A minibinder on a bacterial cupin domain: reading one swap at a time

The target is a cupin type-1 domain-containing protein from bacteria, and the chain shown may be only one domain of it. Cupins are a large protein superfamily named for their small, barrel-like fold of beta strands.

Target sequence: MNSLPGVDRTIKVVDIGPENFAIGVIHRGASAAAGGGGAAARGAGAGGGAGRGAGAGTAAAPAAPCGEQSTAPPSGSTPGMIAHDQQTEGYLIISGGGTLVTGGKIVNGRKSAPEAEVTRVLNGPSCSGPAVGADVVKRVVKTGDIIIIPAGVPHGWTDIGDHVDYLSFRPSARVLEAGYTNPALKK

The site is mostly strand surface, and much of it is greasy. The target's I11, V14, I16, F21, I23 and V25 lie along one stretch, with L92, I94, I146, I148, L167 and F169 further on. Polar and charged groups are mixed in: K12, E19, H27, E89 and D165. P18 and T88 sit in loops at the edge.

The binder is a 68-residue minibinder built largely of strands.

Starting binder sequence: DDFDESDFLDESVEFTVSDEDYELHIRKLSKTRLKIDLYSLKPKKEKLHTIVITFIAKNVFTIRKIPQ

In the starting model, the binder's F8, F15, L24, L34, I36, L38, I51, I53, F55, F61 and I63 supply most of the greasy contact. Two polar residues add hydrogen bonds: N59 through its backbone to the target's E19 and T88, and K65 through its side chain to the backbone of G144.

Every structure and every outcome below is a computer prediction, not a laboratory measurement. Each design makes one swap in the parent, meaning the best design so far. Try to answer each question before reading on.

Design 1 makes the swap F55->R in strand 4 of the binder. What happens when a large aromatic side chain becomes a long, positively charged one?

Prediction: F55->R is expected to hurt, and the parent stays. In the parent, F55 lies against the target's I16 and F21. With R55, the model cannot settle on a placement it trusts, so there are no new contacts to read. A likely reason is that a charged group is a poor match for two greasy neighbors.

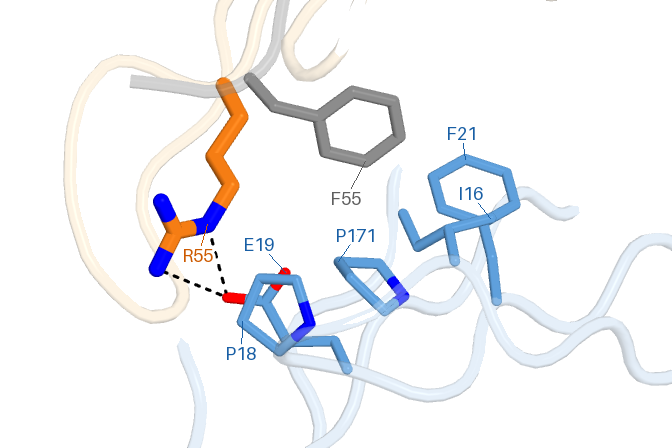
Close-up of F55->R, with the old side chain gray, the new one orange and the target's I16, P18, E19, F21 and P171 blue. Dashes in these pictures mark polar contacts in a single prediction; only those that persist from model to model count as bonds in the text.

Design 2 makes the swap E20->Q in strand 2. Does it matter if this side chain keeps its size but loses its negative charge?

Prediction: E20->Q is expected to make no real difference, so the parent stays. Neither E20 nor Q20 holds a lasting contact with the target. Elsewhere, the binder's F8 loses its touch on the target's I16, with no visible cost. The charge at position 20 probably has little to act on.

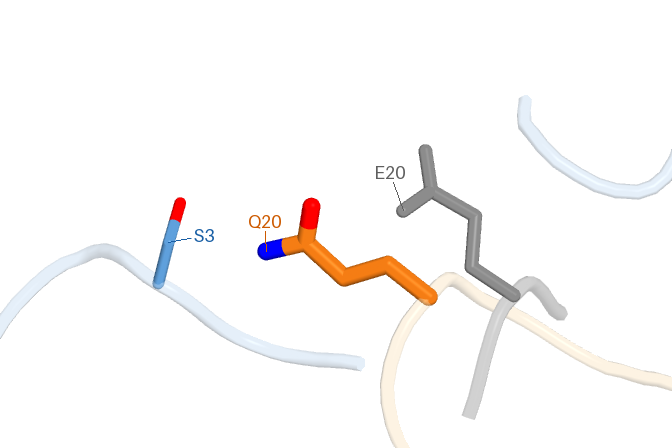
Close-up of E20->Q, with the target's S3 drawn.

Design 3 makes the swap I51->A in strand 4. How much does the binder depend on the bulk of this isoleucine?

Prediction: by the model, I51->A is about as likely to bind as the parent, which is kept. I51 rests on the target's F169, and the small A51 no longer reaches it. Meanwhile the binder's N59 gains side-chain hydrogen bonds to T88, which may offset the loss.

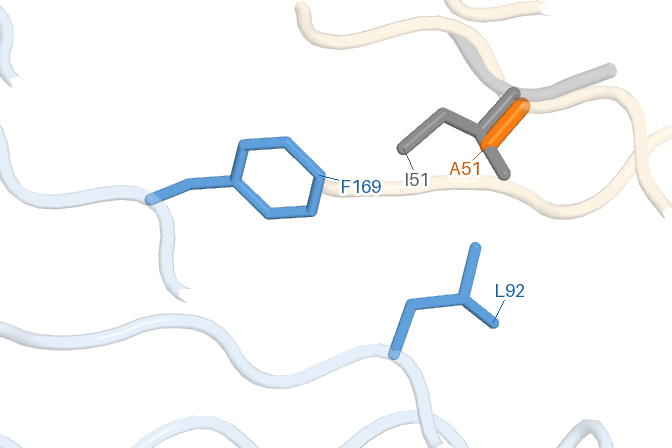
Close-up of I51->A, with the target's L92 and F169 drawn.

Design 4 makes the swap I63->L in strand 5. Can one greasy side chain stand in for another of the same size?

Prediction: I63->L comes out level with the parent, and the parent stays. I63 touches the target's G90, I146 and I148. L63 keeps the first two and trades I148 for F169. Both side chains are greasy and equally large, which probably explains the tie.

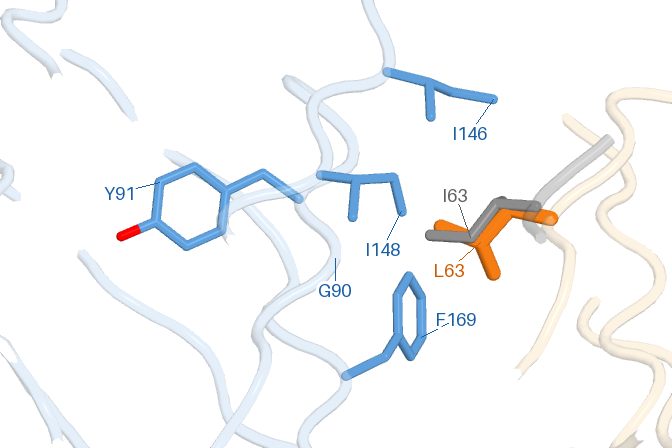
Close-up of I63->L, with the target's G90, Y91, I146, I148 and F169 drawn.

Design 5 makes the swap D4->F in the loop near the start of the binder. What does an aromatic ring do here in place of a small acid?

Prediction: D4->F is expected to help, and it becomes the new parent. Neither D4 nor F4 itself holds a lasting contact with the target. The changes lie elsewhere: the binder's F8 now meets the target's V14, D19 hydrogen-bonds to H27, and Y22 also reaches H27, while F15 lets go of I23. The gain may come through these neighbors, but the contacts do not prove it.

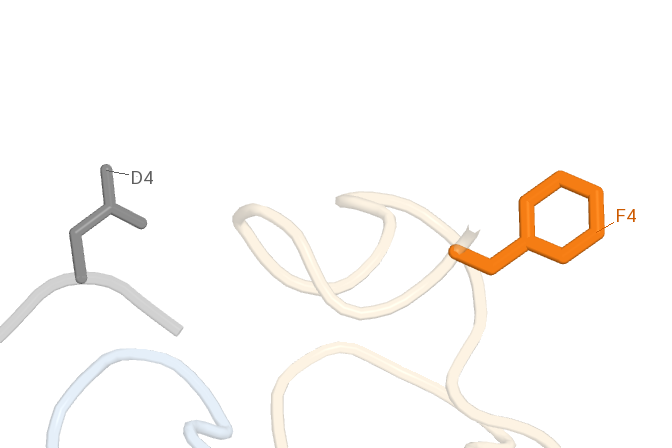
Close-up of D4->F, with the old binder laid onto the new pose and no target residue close enough to be drawn.

Design 6 makes the swap D21->E in strand 2. The charge stays and the side chain grows by one carbon; is that a harmless change?

Prediction: D21->E is expected to hurt badly, so the parent with F4 stays. D21 hydrogen-bonds to the target's S3, at both its side chain and its backbone, and touches H27. E21 loses all of this and keeps only an unfavorable closeness to the acidic D165. The binder's D19 and Y22 also lose H27. The longer acid probably does not fit where the shorter one does.

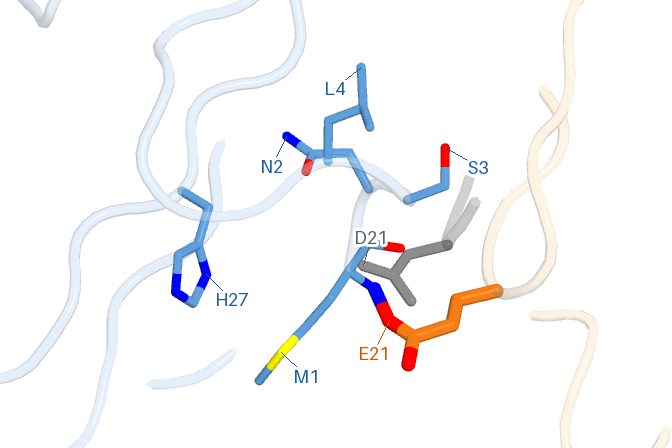
Close-up of D21->E, with the target's M1, N2, S3, L4 and H27 drawn.

Design 7 makes the swap V17->M in strand 1. Is a longer, more flexible greasy side chain as good as a compact one?

Prediction: V17->M is less likely to bind, by the model, and the parent stays. V17 touches the target's I11; M17 keeps that contact and adds L185. Around it, F8 swaps V14 for P18, L9 and F15 pick up I16 and I23, and D19 and Y22 lose H27. Since the swapped residue gains contact, the list does not clearly explain the drop.

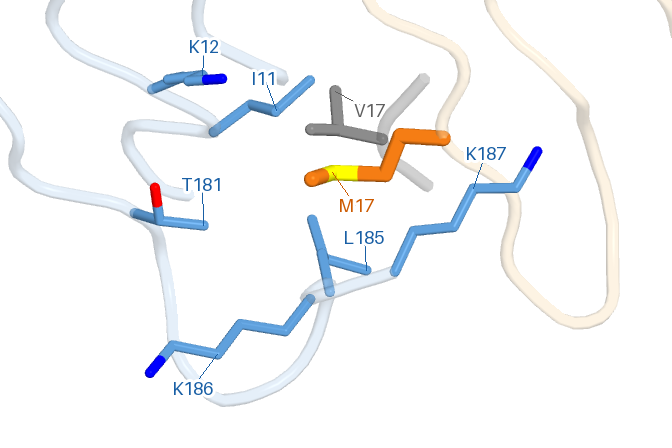
Close-up of V17->M, with the target's I11, K12, T181, L185, K186 and K187 drawn.

Design 8 makes the swap I36->Y in strand 3. What if this mid-sized greasy residue becomes a bulky ring with a polar end?

Prediction: I36->Y is expected to hurt a great deal, and the parent stays. I36 sits on the target's F169. With Y36 the model gives no placement worth trusting. The extra size, the added polarity or both may be at fault.

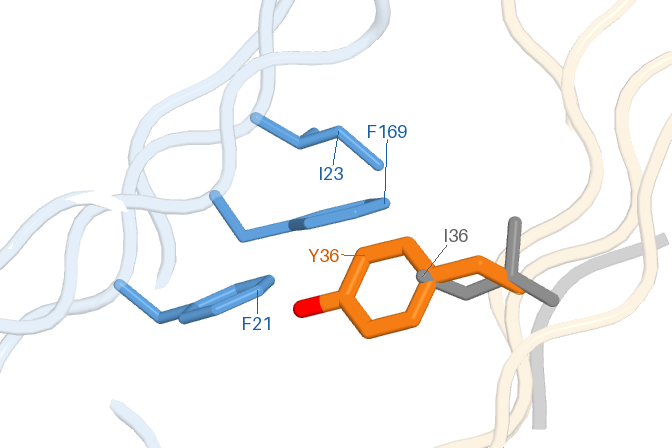
Close-up of I36->Y, with the variant laid onto the earlier design's pose and the target's F21, I23 and F169 drawn.

Design 9 returns to strand 2 with the swap D21->H. Can histidine, which is polar but not acidic, do the work of this aspartate?

Prediction: D21->H is much less likely to bind, by the model, so the parent stays. The hydrogen bonds to the target's S3 vanish, along with the touch on H27, and H21 finds no lasting partner. Glutamate keeps the charge and histidine does not, yet both lose S3. The short acid seems to suit this spot in a way neither larger side chain does.

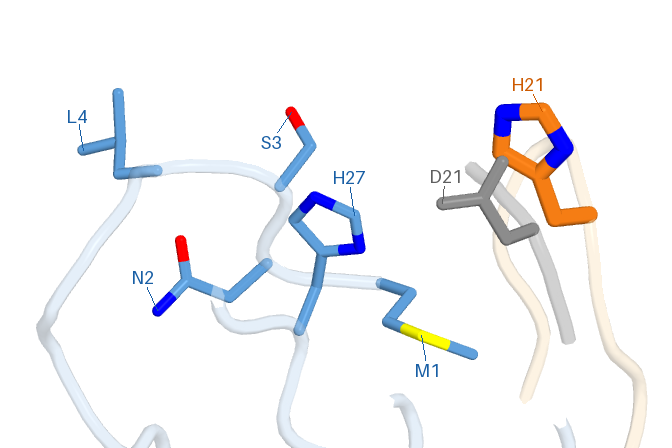
Close-up of D21->H, with the target's M1, N2, S3, L4 and H27 drawn.

Design 10 makes the swap E5->D in the loop beside F4. Does shortening an acid matter here?

Prediction: E5->D is expected to change little, and the parent stays. Position 5 has no lasting contact before or after. The surroundings rearrange just as they do with M17, including the loss of H27 by D19 and Y22. That same rearrangement is harmless here, so it probably does not account for the drop seen with V17->M.

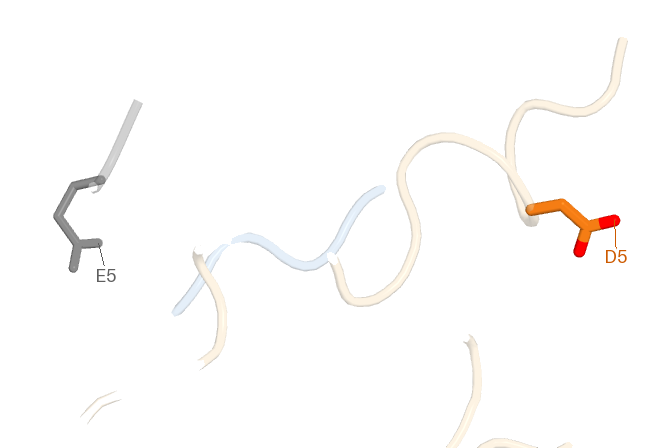
Close-up of E5->D, with the old binder laid onto the new pose and no target residue close enough to be drawn.

Design 11 makes the swap S6->F, in the same loop. What does a large ring do in place of a small polar side chain?

Prediction: S6->F is expected to help greatly, and it joins F4 in the new parent. S6 touches nothing on the target, while F6 lies on I16. The whole binder also shifts: E11 forms a salt bridge with the target's K12, and F15 gives up K12 for V25 and L167. The contacts of D19 and Y22 with H27 are lost. A greasy ring suits a greasy neighbor, though the shift may matter as much as the ring.

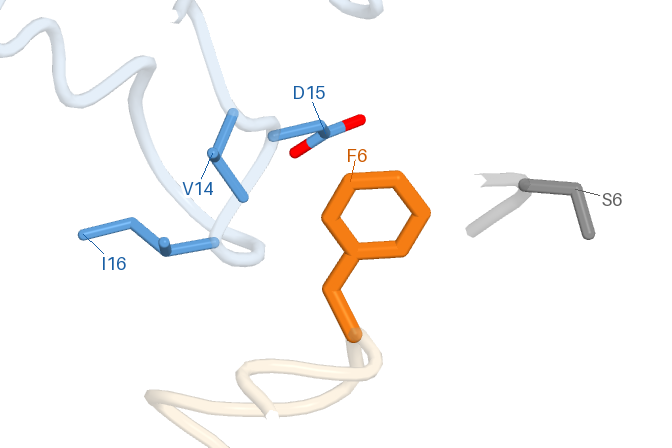
Close-up of S6->F, with the old binder laid onto the new pose and the target's V14, D15 and I16 drawn.

Design 12 makes the swap K58->D in the loop before strand 5. What follows from turning a long, positive side chain into a short, negative one?

Prediction: K58->D is expected to hurt badly, so the parent stays. K58 lies along the target's P18. With D58, no dependable placement emerges. The target's acidic E19 is next to P18, so a reversed charge may well be unwelcome.

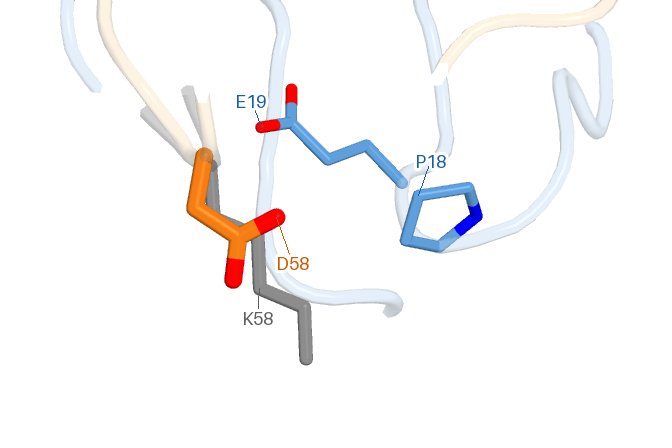
Close-up of K58->D, with the target's P18 and E19 drawn.

Design 13 makes the swap F4->Y. The ring stays and gains one hydroxyl group; does that matter?

Prediction: F4->Y is far less likely to bind, by the model, and the parent stays. In this parent F4 touches the target's I16, whereas Y4 moves to P18. The binder's L38 gains L167, and F61 loses E89. The added polarity probably suits I16 less well, though so small a change in contacts hardly accounts for so large a drop.

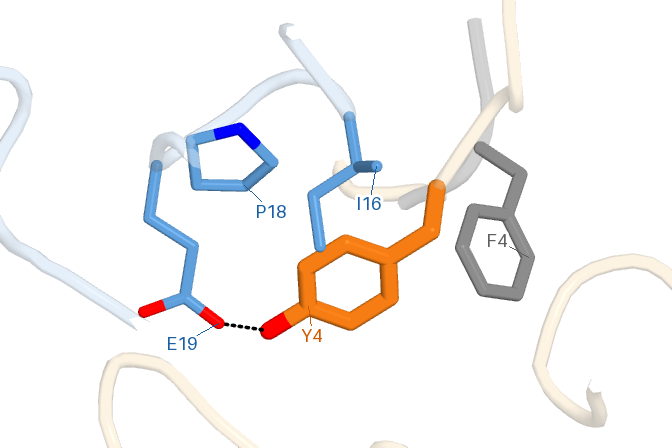
Close-up of F4->Y, with the target's I16, P18 and E19 drawn.

Design 14 makes the swap L34->Y in strand 3. Will a tyrosine do in place of this leucine?

Prediction: L34->Y is expected to hurt severely, and the parent stays. L34 sits against the target's F21. Y34 leaves the model without a believable pose. The larger, more polar side chain may simply not fit.

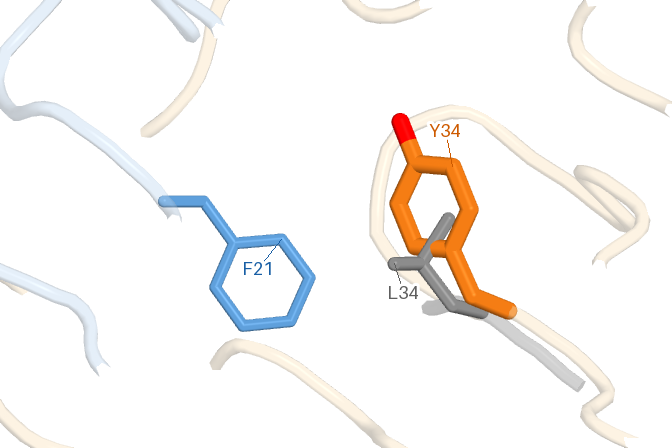
Close-up of L34->Y, with the target's F21 drawn.

Design 15 makes the swap L38->W, also in strand 3. Does a much bigger greasy surface give more grip?

Prediction: L38->W is expected to do serious harm, so the parent stays. L38 touches the target's I94. Once W38 is in place, the predicted pose can no longer be relied on. Tryptophan is greasy too, so its size is the likelier problem.

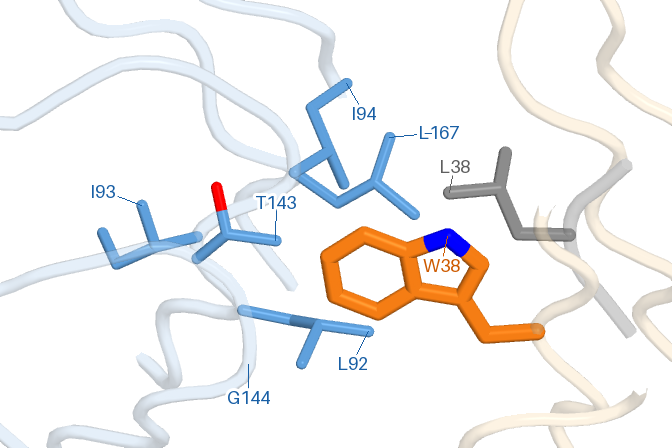
Close-up of L38->W, with the target's L92, I93, I94, T143, G144 and L167 drawn.

Design 16 makes the swap R27->K in strand 2. Is one positive side chain as good as another here?

Prediction: R27->K is much less likely to bind, by the model, and the parent stays. Neither R27 nor K27 holds a lasting contact with the target, yet the binder shifts. F15 loses V25 and L167, V17 trades V25 for I11, and D19 and D21 return to H27. Why such a mild swap moves the binder is not clear from the contacts.

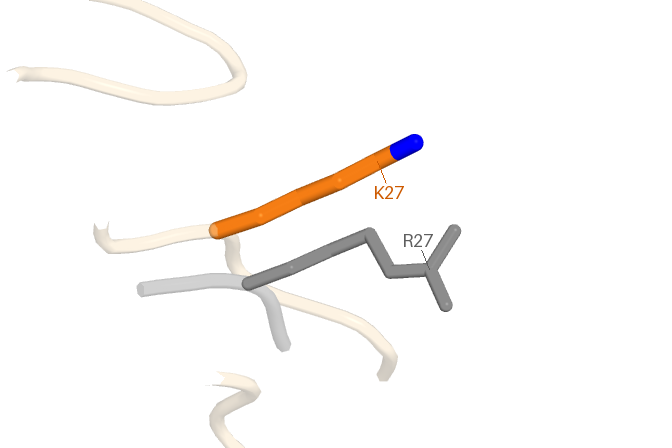
Close-up of R27->K, with no target residue close enough to be drawn.

The best design overall is therefore the start plus D4->F + S6->F, and by the model it is far more likely to bind than the start.

Final binder sequence: DDFFEFDFLDESVEFTVSDEDYELHIRKLSKTRLKIDLYSLKPKKEKLHTIVITFIAKNVFTIRKIPQ

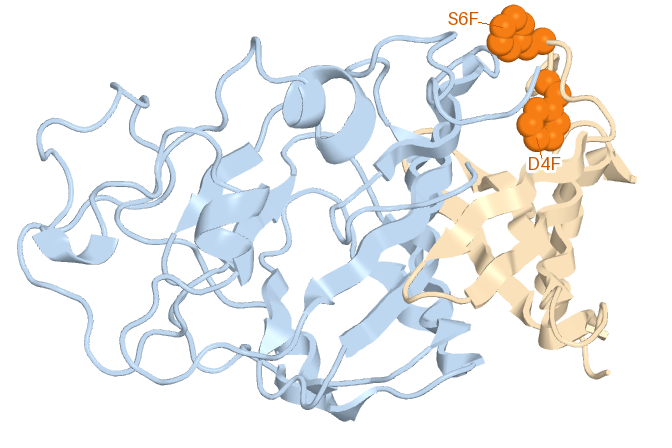
The whole final complex, with the target pale blue, the binder pale orange and the side chains that differ from the start shown as orange spheres.

What does this target want from a binder? The predictions favor greasy side chains of the right size over its strands. At positions 34, 36 and 38, leucine, isoleucine and leucine face the target's F21, F169 and I94, and the larger rings tried there are all expected to hurt badly. Position 55 favors phenylalanine over arginine beside I16 and F21. Position 17 favors valine over methionine, for reasons the contacts leave open. Positions 51 and 63 are more forgiving: alanine and leucine, respectively, cost little.

The loop near the start of the binder favors phenylalanine at 4 and 6, where both rings end up on the target's I16. At 4, both aspartate and tyrosine look worse. The benefit of F6 is seen only with F4 already present, so its value alone is unknown.

Polar groups need closer matching. Position 58 favors lysine over aspartate near P18 and E19. Position 21 favors aspartate over glutamate or histidine, but those tests precede the shift that comes with F6, and D21 has no listed contact in the final model. E11 with K12, N59 with T88, and K65 with the backbone of G144 look useful, though no swap tests them. R27 is best left alone, even without a clear reason. Above all, the predictions advise against oversized rings in strand 3, charge on the greasy patch, and an acid beside P18.